A phenylalanine on a β-strand, its backbone open to hydrogen bonding, sat in the middle of the site on this bacterial DUF2249 domain-containing protein. The binder was an antibody Fv. All structures here were modelled, so every effect on binding is a prediction, not a measurement.

Target sequence: MSFMTADQAKILSDVANLNIEMYKPRLAQLIEDNARLGNTAVLTVFPKHLPLEEIRGLSAELTELGYNVRFEVQEFYYSFNVYWL

Starting Fv: VH: QVQLVQSGAEVKKPGSSVKVSCKASGYTFTSYSMHWVRQAPGQGLEWIGVIYLRSGRTAYNQKFKGRATITADKSTSTAYMELSSLRSEDTAVYYCARTEYSPDGGWEYLAVWGQGTLVTVSS VL: QIQLTQSPSSLSASVGDRVTITCSASSSVSFFYWYQQKPGKAPKAWIYKASTLLSGVPSRFSGSGSGTDYTLTISSLQPEDFATYYCQQHWGRTWTFGGGTKVEIK

The predicted pose of the binder on its target:
Amino acid sequence: MSFMTADQAKILSDVANLNIEMYKPRLAQLIEDNARLGNTAVLTVFPKHLPLEEIRGLSAELTELGYNVRFEVQEFYYSFNVYWL
Amino acid sequence: QVQLVQSGAEVKKPGSSVKVSCKASGYTFTSYSMHWVRQAPGQGLEWIGVIYLRSGRTAYNQKFKGRATITADKSTSTAYMELSSLRSEDTAVYYCARTEYSPDGGWEYLAVWGQGTLVTVSS
Amino acid sequence: QIQLTQSPSSLSASVGDRVTITCSASSSVSFFYWYQQKPGKAPKAWIYKASTLLSGVPSRFSGSGSGTDYTLTISSLQPEDFATYYCQQHWGRTWTFGGGTKVEIK
């Protein structure tokens, strides 16, 4: 197994244009997979092309389900961390 | 302008209930959560609970579970907090407060407050 | 069920003094805020993220801390800083205030 180069990864990132609804199933799977492994958090990122209001909406949805959600606007991405301690 | 306007002062007897209203204007009512906080005379702030207006879900301070009920009417942009089985120690100013998000993320704080509603419980 | 304990409950200080207020949590928190309240008025959010000043907050205010122990400092107390200060945290849907620290000017 080999990793793609950083230049290859940047090309993929530059053309990506998924909406928040395309990211939600992945996040749901990450939460479940990490919980099954005995972890109590998922630390992830979202791309800056997503509107901040959608990130806030996703945070609110998870908070209402009892998760702690900490997200921040970074220079090139959103950090988005979900905890279920 | 964002405003929260609360119902007027109330005088209640022990054992009764009170329902305080909080009418919101100047923003999209369902885009923010609404909290209720009280303050007894000369005392500190005490969180009662929250309603998430998009979903209608609520959460309460365990101290008030079973006595406090937070509701909202989206058609009038009005939130309500009802407190039952009143006692003299429930005498306080009751505030509604809307959160705002920090400009740099999802840090939520109580940014916009109603004027407060004095509820006096006396025999 | 996180409890916040502020210390002291009140203090008196002179204009120009350095004032320090502490807030201890019963368990580790990461969503930490300070509020200022003047008599007869609703509270104002003052500091978020433990240390980041909200707009309009004078630079003589600072916040620090992590985990269970947090501090609000006023480097040079001014007459307009006469107020009660509250720490506040949330974890998930549950919010908690500290008992408050009343700052009085001598």
């Amino acid at each position: 197994m080999s990793f793609m180069t950083a230049d290859q990864a940047k090309i993929l990132s530059d053309v990506a244009n998924l909406n928040i609804e395309m990211y939600k199933p992945r996040l749901a799977q990450l939460i479940e997979d990490n919980a099954r492994l005995g972890n109590t958090a998922v630390l992830t990122v979202f791309p800056k092309h997503l509107p901040l209001e959608e990130i806030r909406g996703l945070s609110a949805e998870l908070t209402e389900l009892g998760y702690n959600v900490r997200f921040e606007v970074q220079e090139f991405y959103y950090s988005f961390n979900v905890y279920w301690l | 302008q964002v405003q929260l306007v609360q119902s007027g002062a109330e005088v209640k007897k022990p054992g009764s209930s009170v329902k305080v209203s909080c009418k919101a204007s100047g923003y999209t009512f369902t885009s923010y959560s609404m909290h209720w906080v009280r303050q007894a005379p000369g005392q500190g702030l005490e969180w009662i609970g929250v309603i998430y207006l998009r979903s209608g879900r609520t959460a309460y301070n365990q101290k008030f579970k079973g006595r406090a009920t937070i509701t909202a009417d989206k058609s009038t942009s009005t939130a309500y907090m009802e407190l039952s089985s009143l006692r003299s120690e429930d005498t306080a100013v009751y505030y509604c407060a809307r959160t705002e998000y920090s400009p740099d993320g999802g840090w939520e704080y109580l940014a916009v407050w109603g004027q407060g509603t004095l509820v006096t419980v006396s025999s | 069920q996180i409890q916040l304990t502020q210390s002291p409950s009140s203090l008196s200080a002179s204009v120009g003094d350095r004032v320090t207020i502490t807030c201890s949590a019963s368990s580790s928190v990461s969503f930490f805020y300070w509020y200022q309240q003047k008599p007869g008025k609703a509270p104002k959010a003052w500091i978020y993220k433990a240390s980041t000043l909200l707009s309009g907050v004078p630079s003589r205010f600072s916040g620090s801390g992590s985990g269970t122990d947090y501090t609000l400092t006023i480097s040079s107390l001014q007459p307009e800083d006469f107020a009660t200060y509250y720490c506040q945290q949330h974890w998930g849907r549950t919010w908690t205030f500290g008992g408050g620290t009343k700052v009085e000017i001598k």

Antibody residues carry HC or LC for heavy or light chain, numbered sequentially along each; the rest belong to the target. At the start, CDR-H3 paired with the strand, backbone to backbone, at F71 and V73, while HC W107 lay against R70. The heavy chain also reached the neighbouring helix at R56, T63 and E64, and the light chain covered the area around N68.

Round 1 tried HC D104L/G105W and LC G92Q. HC D104 had paired with the V73 backbone, HC G105 had grazed R56 and the strand, and the LC G92 backbone had bonded to N68. Predicted binding was much weaker. No reliable pose emerged, perhaps because tryptophan crowded the strand pairing.

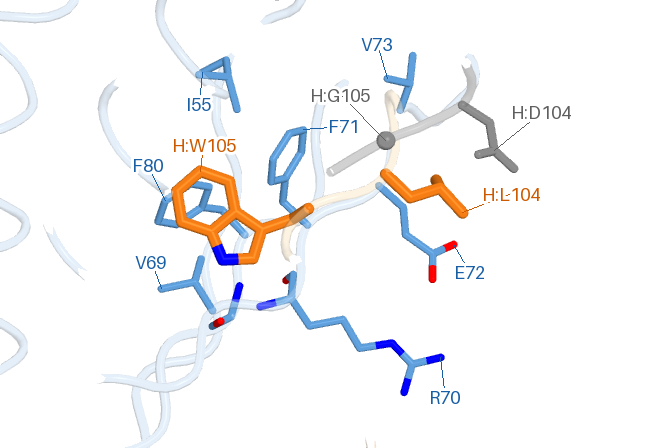
HC G105W/D104L overlaid on the earlier pose near F71, E72 and V73, with old side chains gray, new ones orange and target residues blue. These views use one predicted model apiece and draw its polar contacts as dashes; a bond that most other predictions lack is treated as absent in the text.

Round 2 made HC Y52D/S55H/G105M. The tyrosine had rested on T63 and E64, the serine had hydrogen-bonded to E64, and the glycine had skimmed the strand. The modelled interface deteriorated sharply, leaving no trustworthy contacts. An acid beside E64 and a long side chain against the strand were both plausible causes.

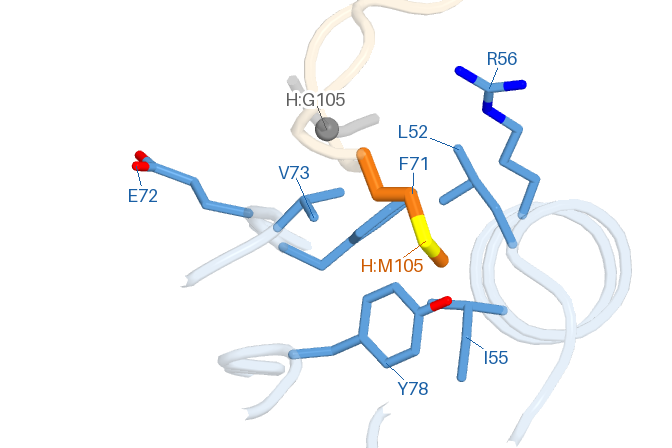
HC G105M overlaid on the earlier pose beside R56, F71 and E72.

In round 3, HC S55R/P103D and LC R93L replaced a hydrogen-bond partner of E64, a proline brushing R56 and an arginine lying against E64. The set was predicted to weaken binding. The pose was uncertain, but disturbing two partners of E64 may have mattered.

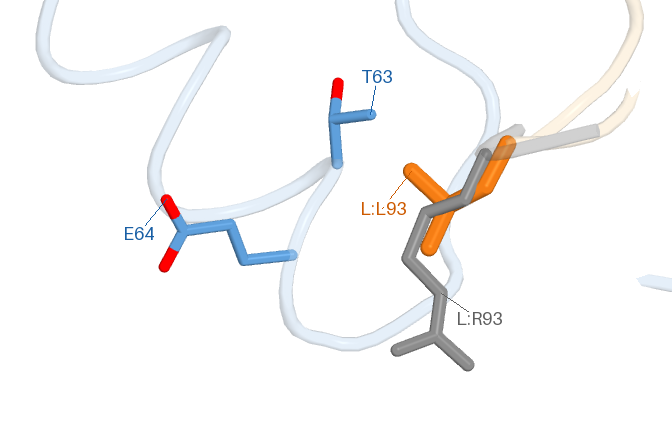
LC R93L with T63 and E64.

Round 4 combined HC Y52H/S55R/G106R with LC K49R. The first two positions had contacted E64, HC G106 had paired with F71, and LC K49 had formed a salt bridge with E72. Predicted binding was far weaker, with no dependable pose. Arginine may have been too long for either heavy-chain position.

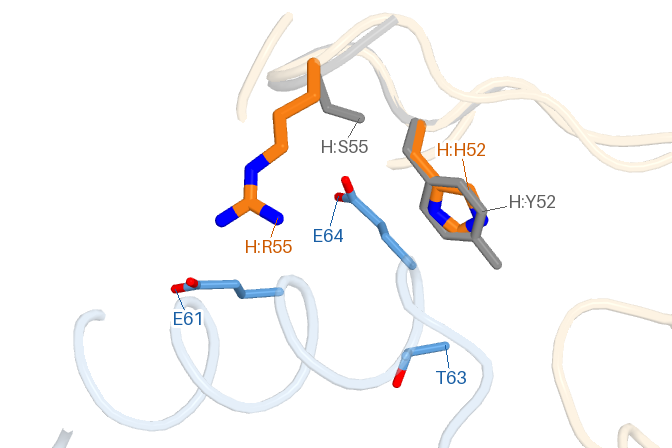
HC Y52H/S55R overlaid on the earlier pose near T63 and E64.

Round 5 brought HC Y52H/Y101F/P103L and LC S30N. HC Y52 had leaned on T63 and E64, and HC Y101 on R56; the proline had just reached R56, and the serine R70. These edits were predicted to be very harmful. Without a credible pose, I could only suspect a loosened hold on the helix.

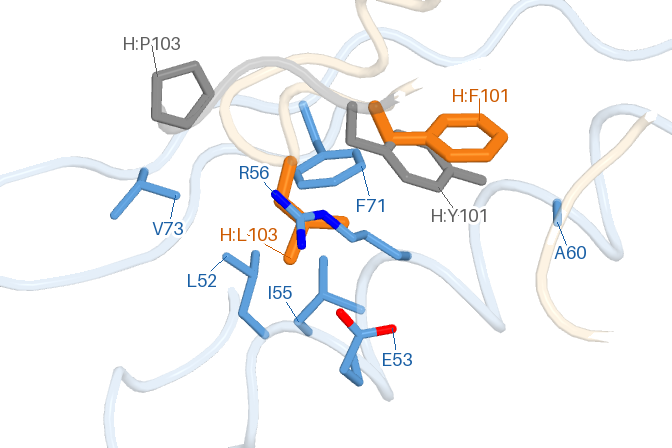
HC Y101F/P103L overlaid on the earlier pose around L52, R56 and A60.

Round 6 tested HC D104E and LC W91Y/G92V. The aspartate had paired with V73, the tryptophan had covered N68 and L85, and the glycine had bonded to N68. The modelled interface deteriorated badly and had no clear geometry. Shrinking the broad indole ring was one possible cause.

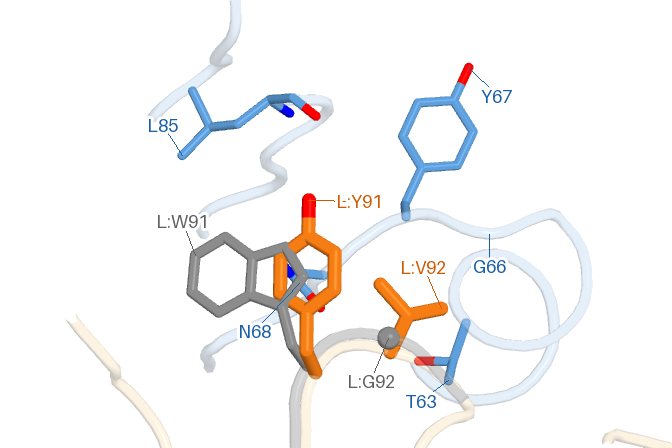
LC W91Y/G92V overlaid on the earlier pose beside N68 and L85.

Round 7 used HC D104T/G105K and LC G92S, where the originals had bonded to V73, grazed the strand and bonded to N68, respectively. The combination was predicted to weaken binding greatly. No convincing pose resulted, and length at HC 105 was again a suspect.

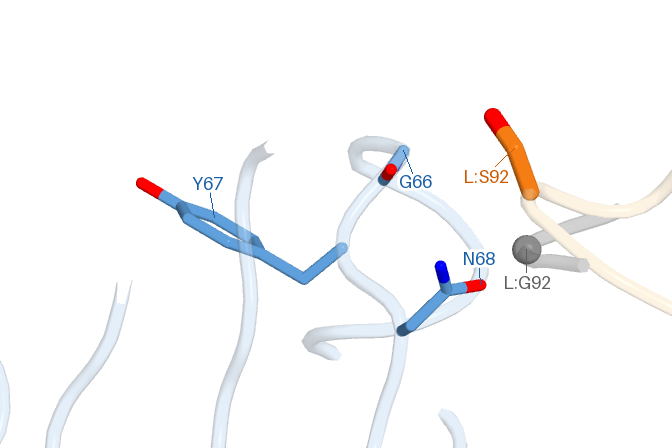
LC G92S overlaid on the earlier pose near G66, Y67 and N68.

Round 8, HC G105S/G106N and LC G92T, replaced the glycines that had skimmed the strand, paired with F71 and bonded to N68. Predicted binding was essentially unchanged, so the start remained the running best. HC S105 met E72 and bonded through its backbone to R56. HC N106 kept the pairing, pressed against R70 and F71, and hydrogen-bonded to S59 and the V69 and F71 backbones. LC T92 lay along G66, Y67 and N68 without the glycine's bond, and LC F31 left V69. Small polar residues apparently fitted, though their extra contacts brought no net benefit.

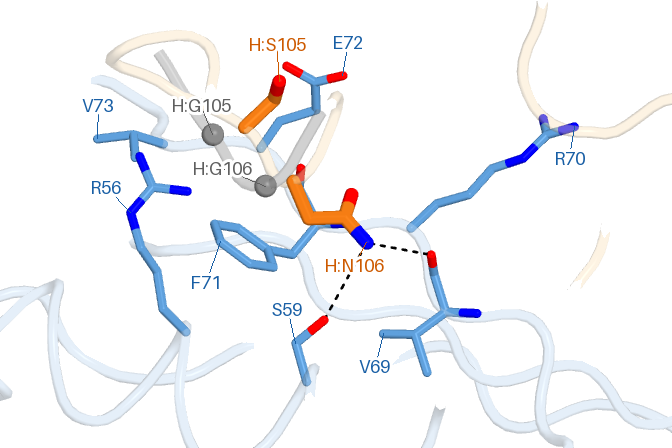
HC G106N/G105S among R56, S59, V69, F71 and E72.

Round 9 rewrote CDR-H3 with HC Y101N/P103S/D104N/G105Y. The tyrosine had rested on R56, the proline had brushed it, and the other two had run along the strand at V73. Predicted binding was much weaker, and the pose unresolved. Losing one ring at R56 and wedging another beside the strand could each have contributed.

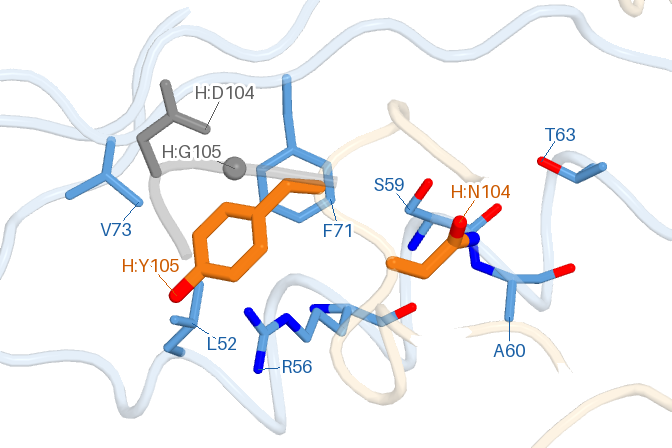
HC G105Y/D104N overlaid on the earlier pose near R56, F71 and V73.

Round 10 introduced HC D104W/G105F and LC K49Y, replacing the backbone partner of V73, the adjacent glycine and the lysine bridging to E72. The modelled interface deteriorated severely. Its contacts could not be trusted, but bulk along the strand and the lost charge pair were reasonable suspects.

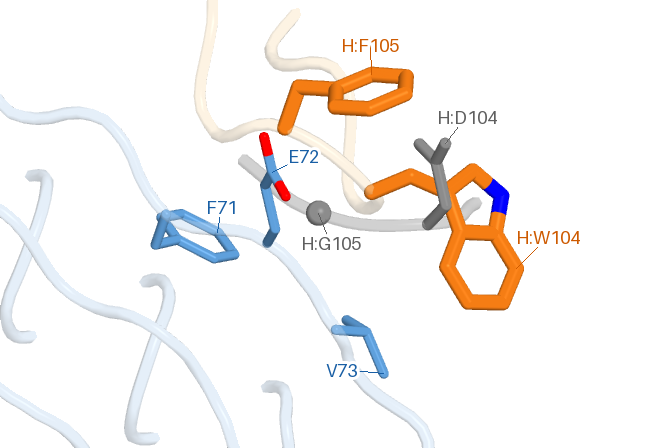
HC G105F/D104W with F71, E72 and V73.

Round 11 made HC D104E/G106S and LC H90N. The heavy-chain residues had paired with V73 and F71; the histidine had no lasting target contact. Predicted binding was stronger, and this became the running best. Both pairings survived, while HC S106 nestled against R70 and F71 and added a bond to the F71 backbone. LC W91 shifted from L85 to Y83, LC F31 left V69, and LC R93 stopped resting on E64. A hydroxyl satisfying the strand's backbone was an attractive explanation, though the serine was not tested alone.

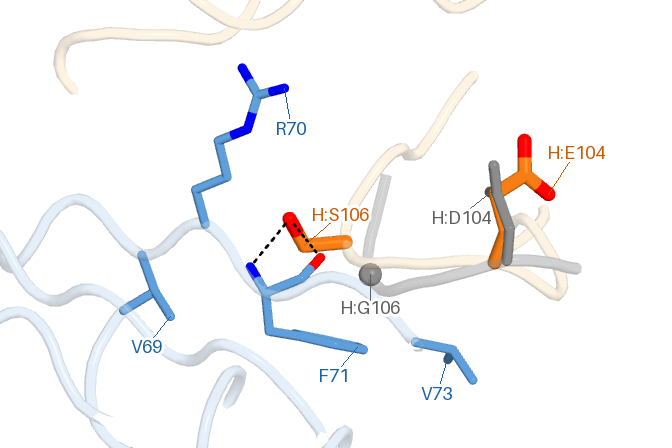
HC G106S/D104E alongside R70, F71 and V73.

Round 12 added HC T99V/Y109E and LC T94I, all at positions without steady target contact. The edits were predicted to be helpful and were carried forward. The new residues also stayed off the target, but LC W91 reached V69 and R70, LC R93 reached T63, and HC S106 left R70. The loops may have resettled; direct contacts did not explain the gain.

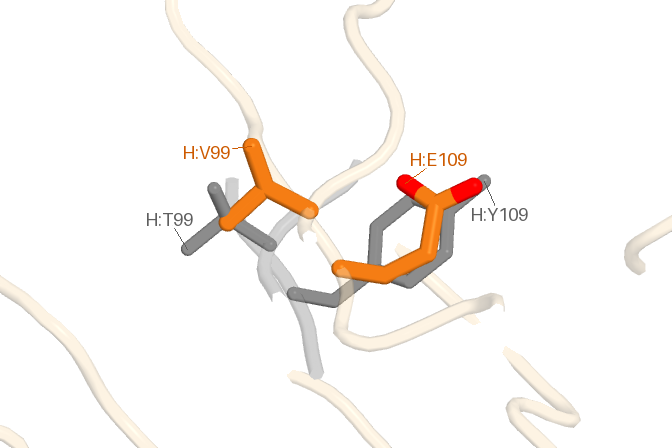
HC T99V/Y109E, with no target residue near enough to draw.

Round 13 tried HC S106N and LC S30D/N90H. HC S106 had bonded to F71, LC S30 had grazed R70, and LC N90 had no regular partner. The set was predicted to be harmless but no help, and was not kept. HC N106 again bonded to S59 and the strand, and LC D30 formed a salt bridge with R70, while LC W91 lost V69 and R70. Gains and losses may have cancelled.

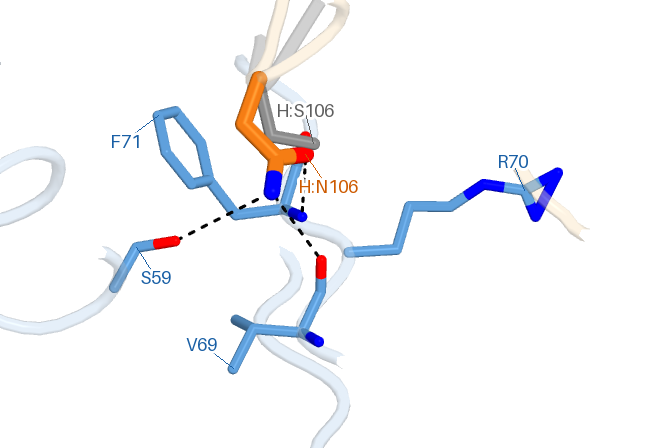
HC S106N with S59, V69, R70 and F71.

Round 14 applied HC S31D/L53P/S55T and LC W95R. Only HC S55 had held a steady contact, its hydrogen bond to E64. The modelled interface improved, giving a new running best. HC T55 kept that bond, and the other three remained off the target. HC S106 gained a bond to the V69 backbone, LC S30 gained one to N68, and LC W91 traded V69 and R70 for L85. Proline and threonine might have stiffened CDR-H2, but no edit could be credited individually.

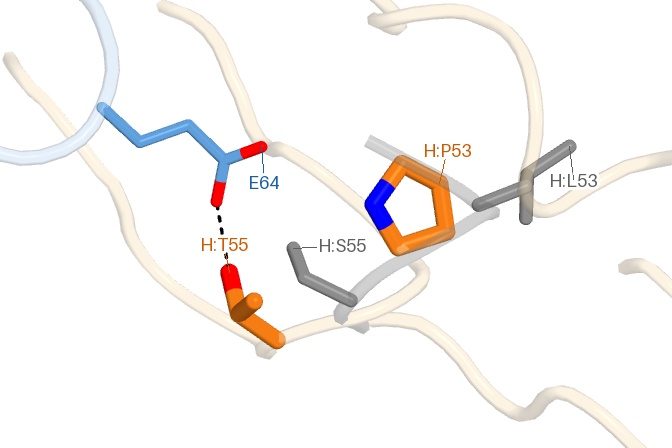
HC S55T/L53P near E64.

Round 15 made HC Y101D and LC F31V/R93L. The tyrosine had lain against R56, the phenylalanine against R70, and the arginine against E64, whose backbone it also bonded. Predicted binding was far weaker, and the edits were dropped. No reliable pose remained; possibly the target's arginines needed those aromatic faces.

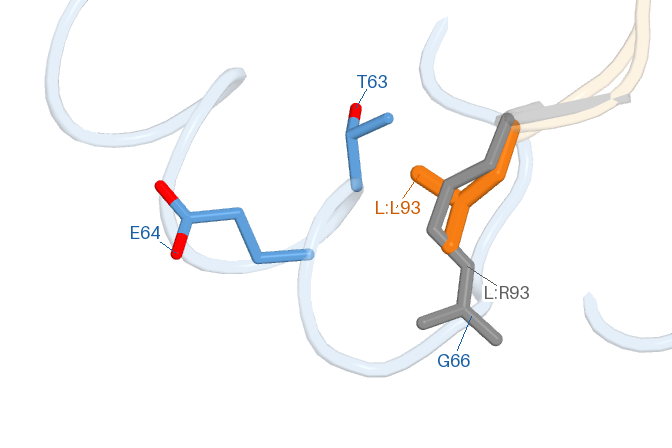
LC R93L overlaid on the earlier pose beside T63, E64 and G66.

The best design was the one from round 14, carrying HC S31D/L53P/S55T/T99V/D104E/G106S/Y109E and LC H90N/T94I/W95R. Its predicted binding was much stronger than the start's, although confidence in the modelled interface was only moderate.

Final Fv: VH: QVQLVQSGAEVKKPGSSVKVSCKASGYTFTDYSMHWVRQAPGQGLEWIGVIYPRTGRTAYNQKFKGRATITADKSTSTAYMELSSLRSEDTAVYYCARVEYSPEGSWEELAVWGQGTLVTVSS VL: QIQLTQSPSSLSASVGDRVTITCSASSSVSFFYWYQQKPGKAPKAWIYKASTLLSGVPSRFSGSGSGTDYTLTISSLQPEDFATYYCQQNWGRIRTFGGGTKVEIK

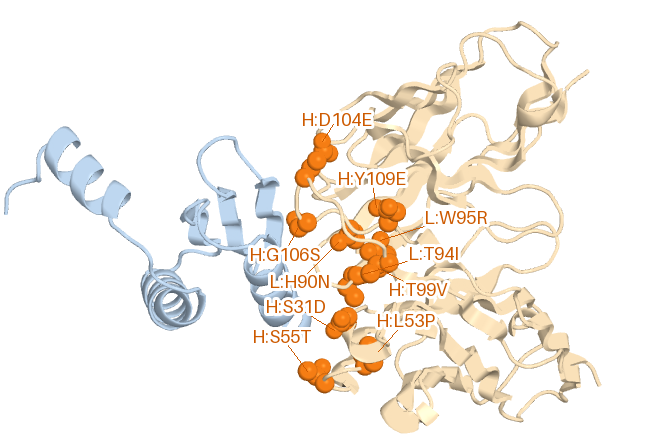
The whole final complex, with the target pale blue, the binder pale orange and side chains that differ from the start as orange spheres.

Overall, the predictions favored a binder that paired its backbone with V73 and F71 through HC 104 and HC 106. The preferred arrangement was an acidic residue at HC 104, glycine at HC 105 and a small polar side chain at HC 106 that could also bond to the strand. Aromatics surrounded this core: HC Y101 on R56, HC W107 and LC F31 on R70, and LC W91 across N68, Y83, W84 and L85. N68 took hydrogen bonds from the small LC S30 and LC G92, while E64 was best served by HC Y52, a short hydroxyl side chain at HC 55, and the arginines HC R57 and LC R93. Positions outside the contact surface were also worth varying. The predictions argued against large residues at HC 105, histidine or arginine at HC 55, and replacing the contacting aromatics or LC R93, although each warning rested on edits made in combination.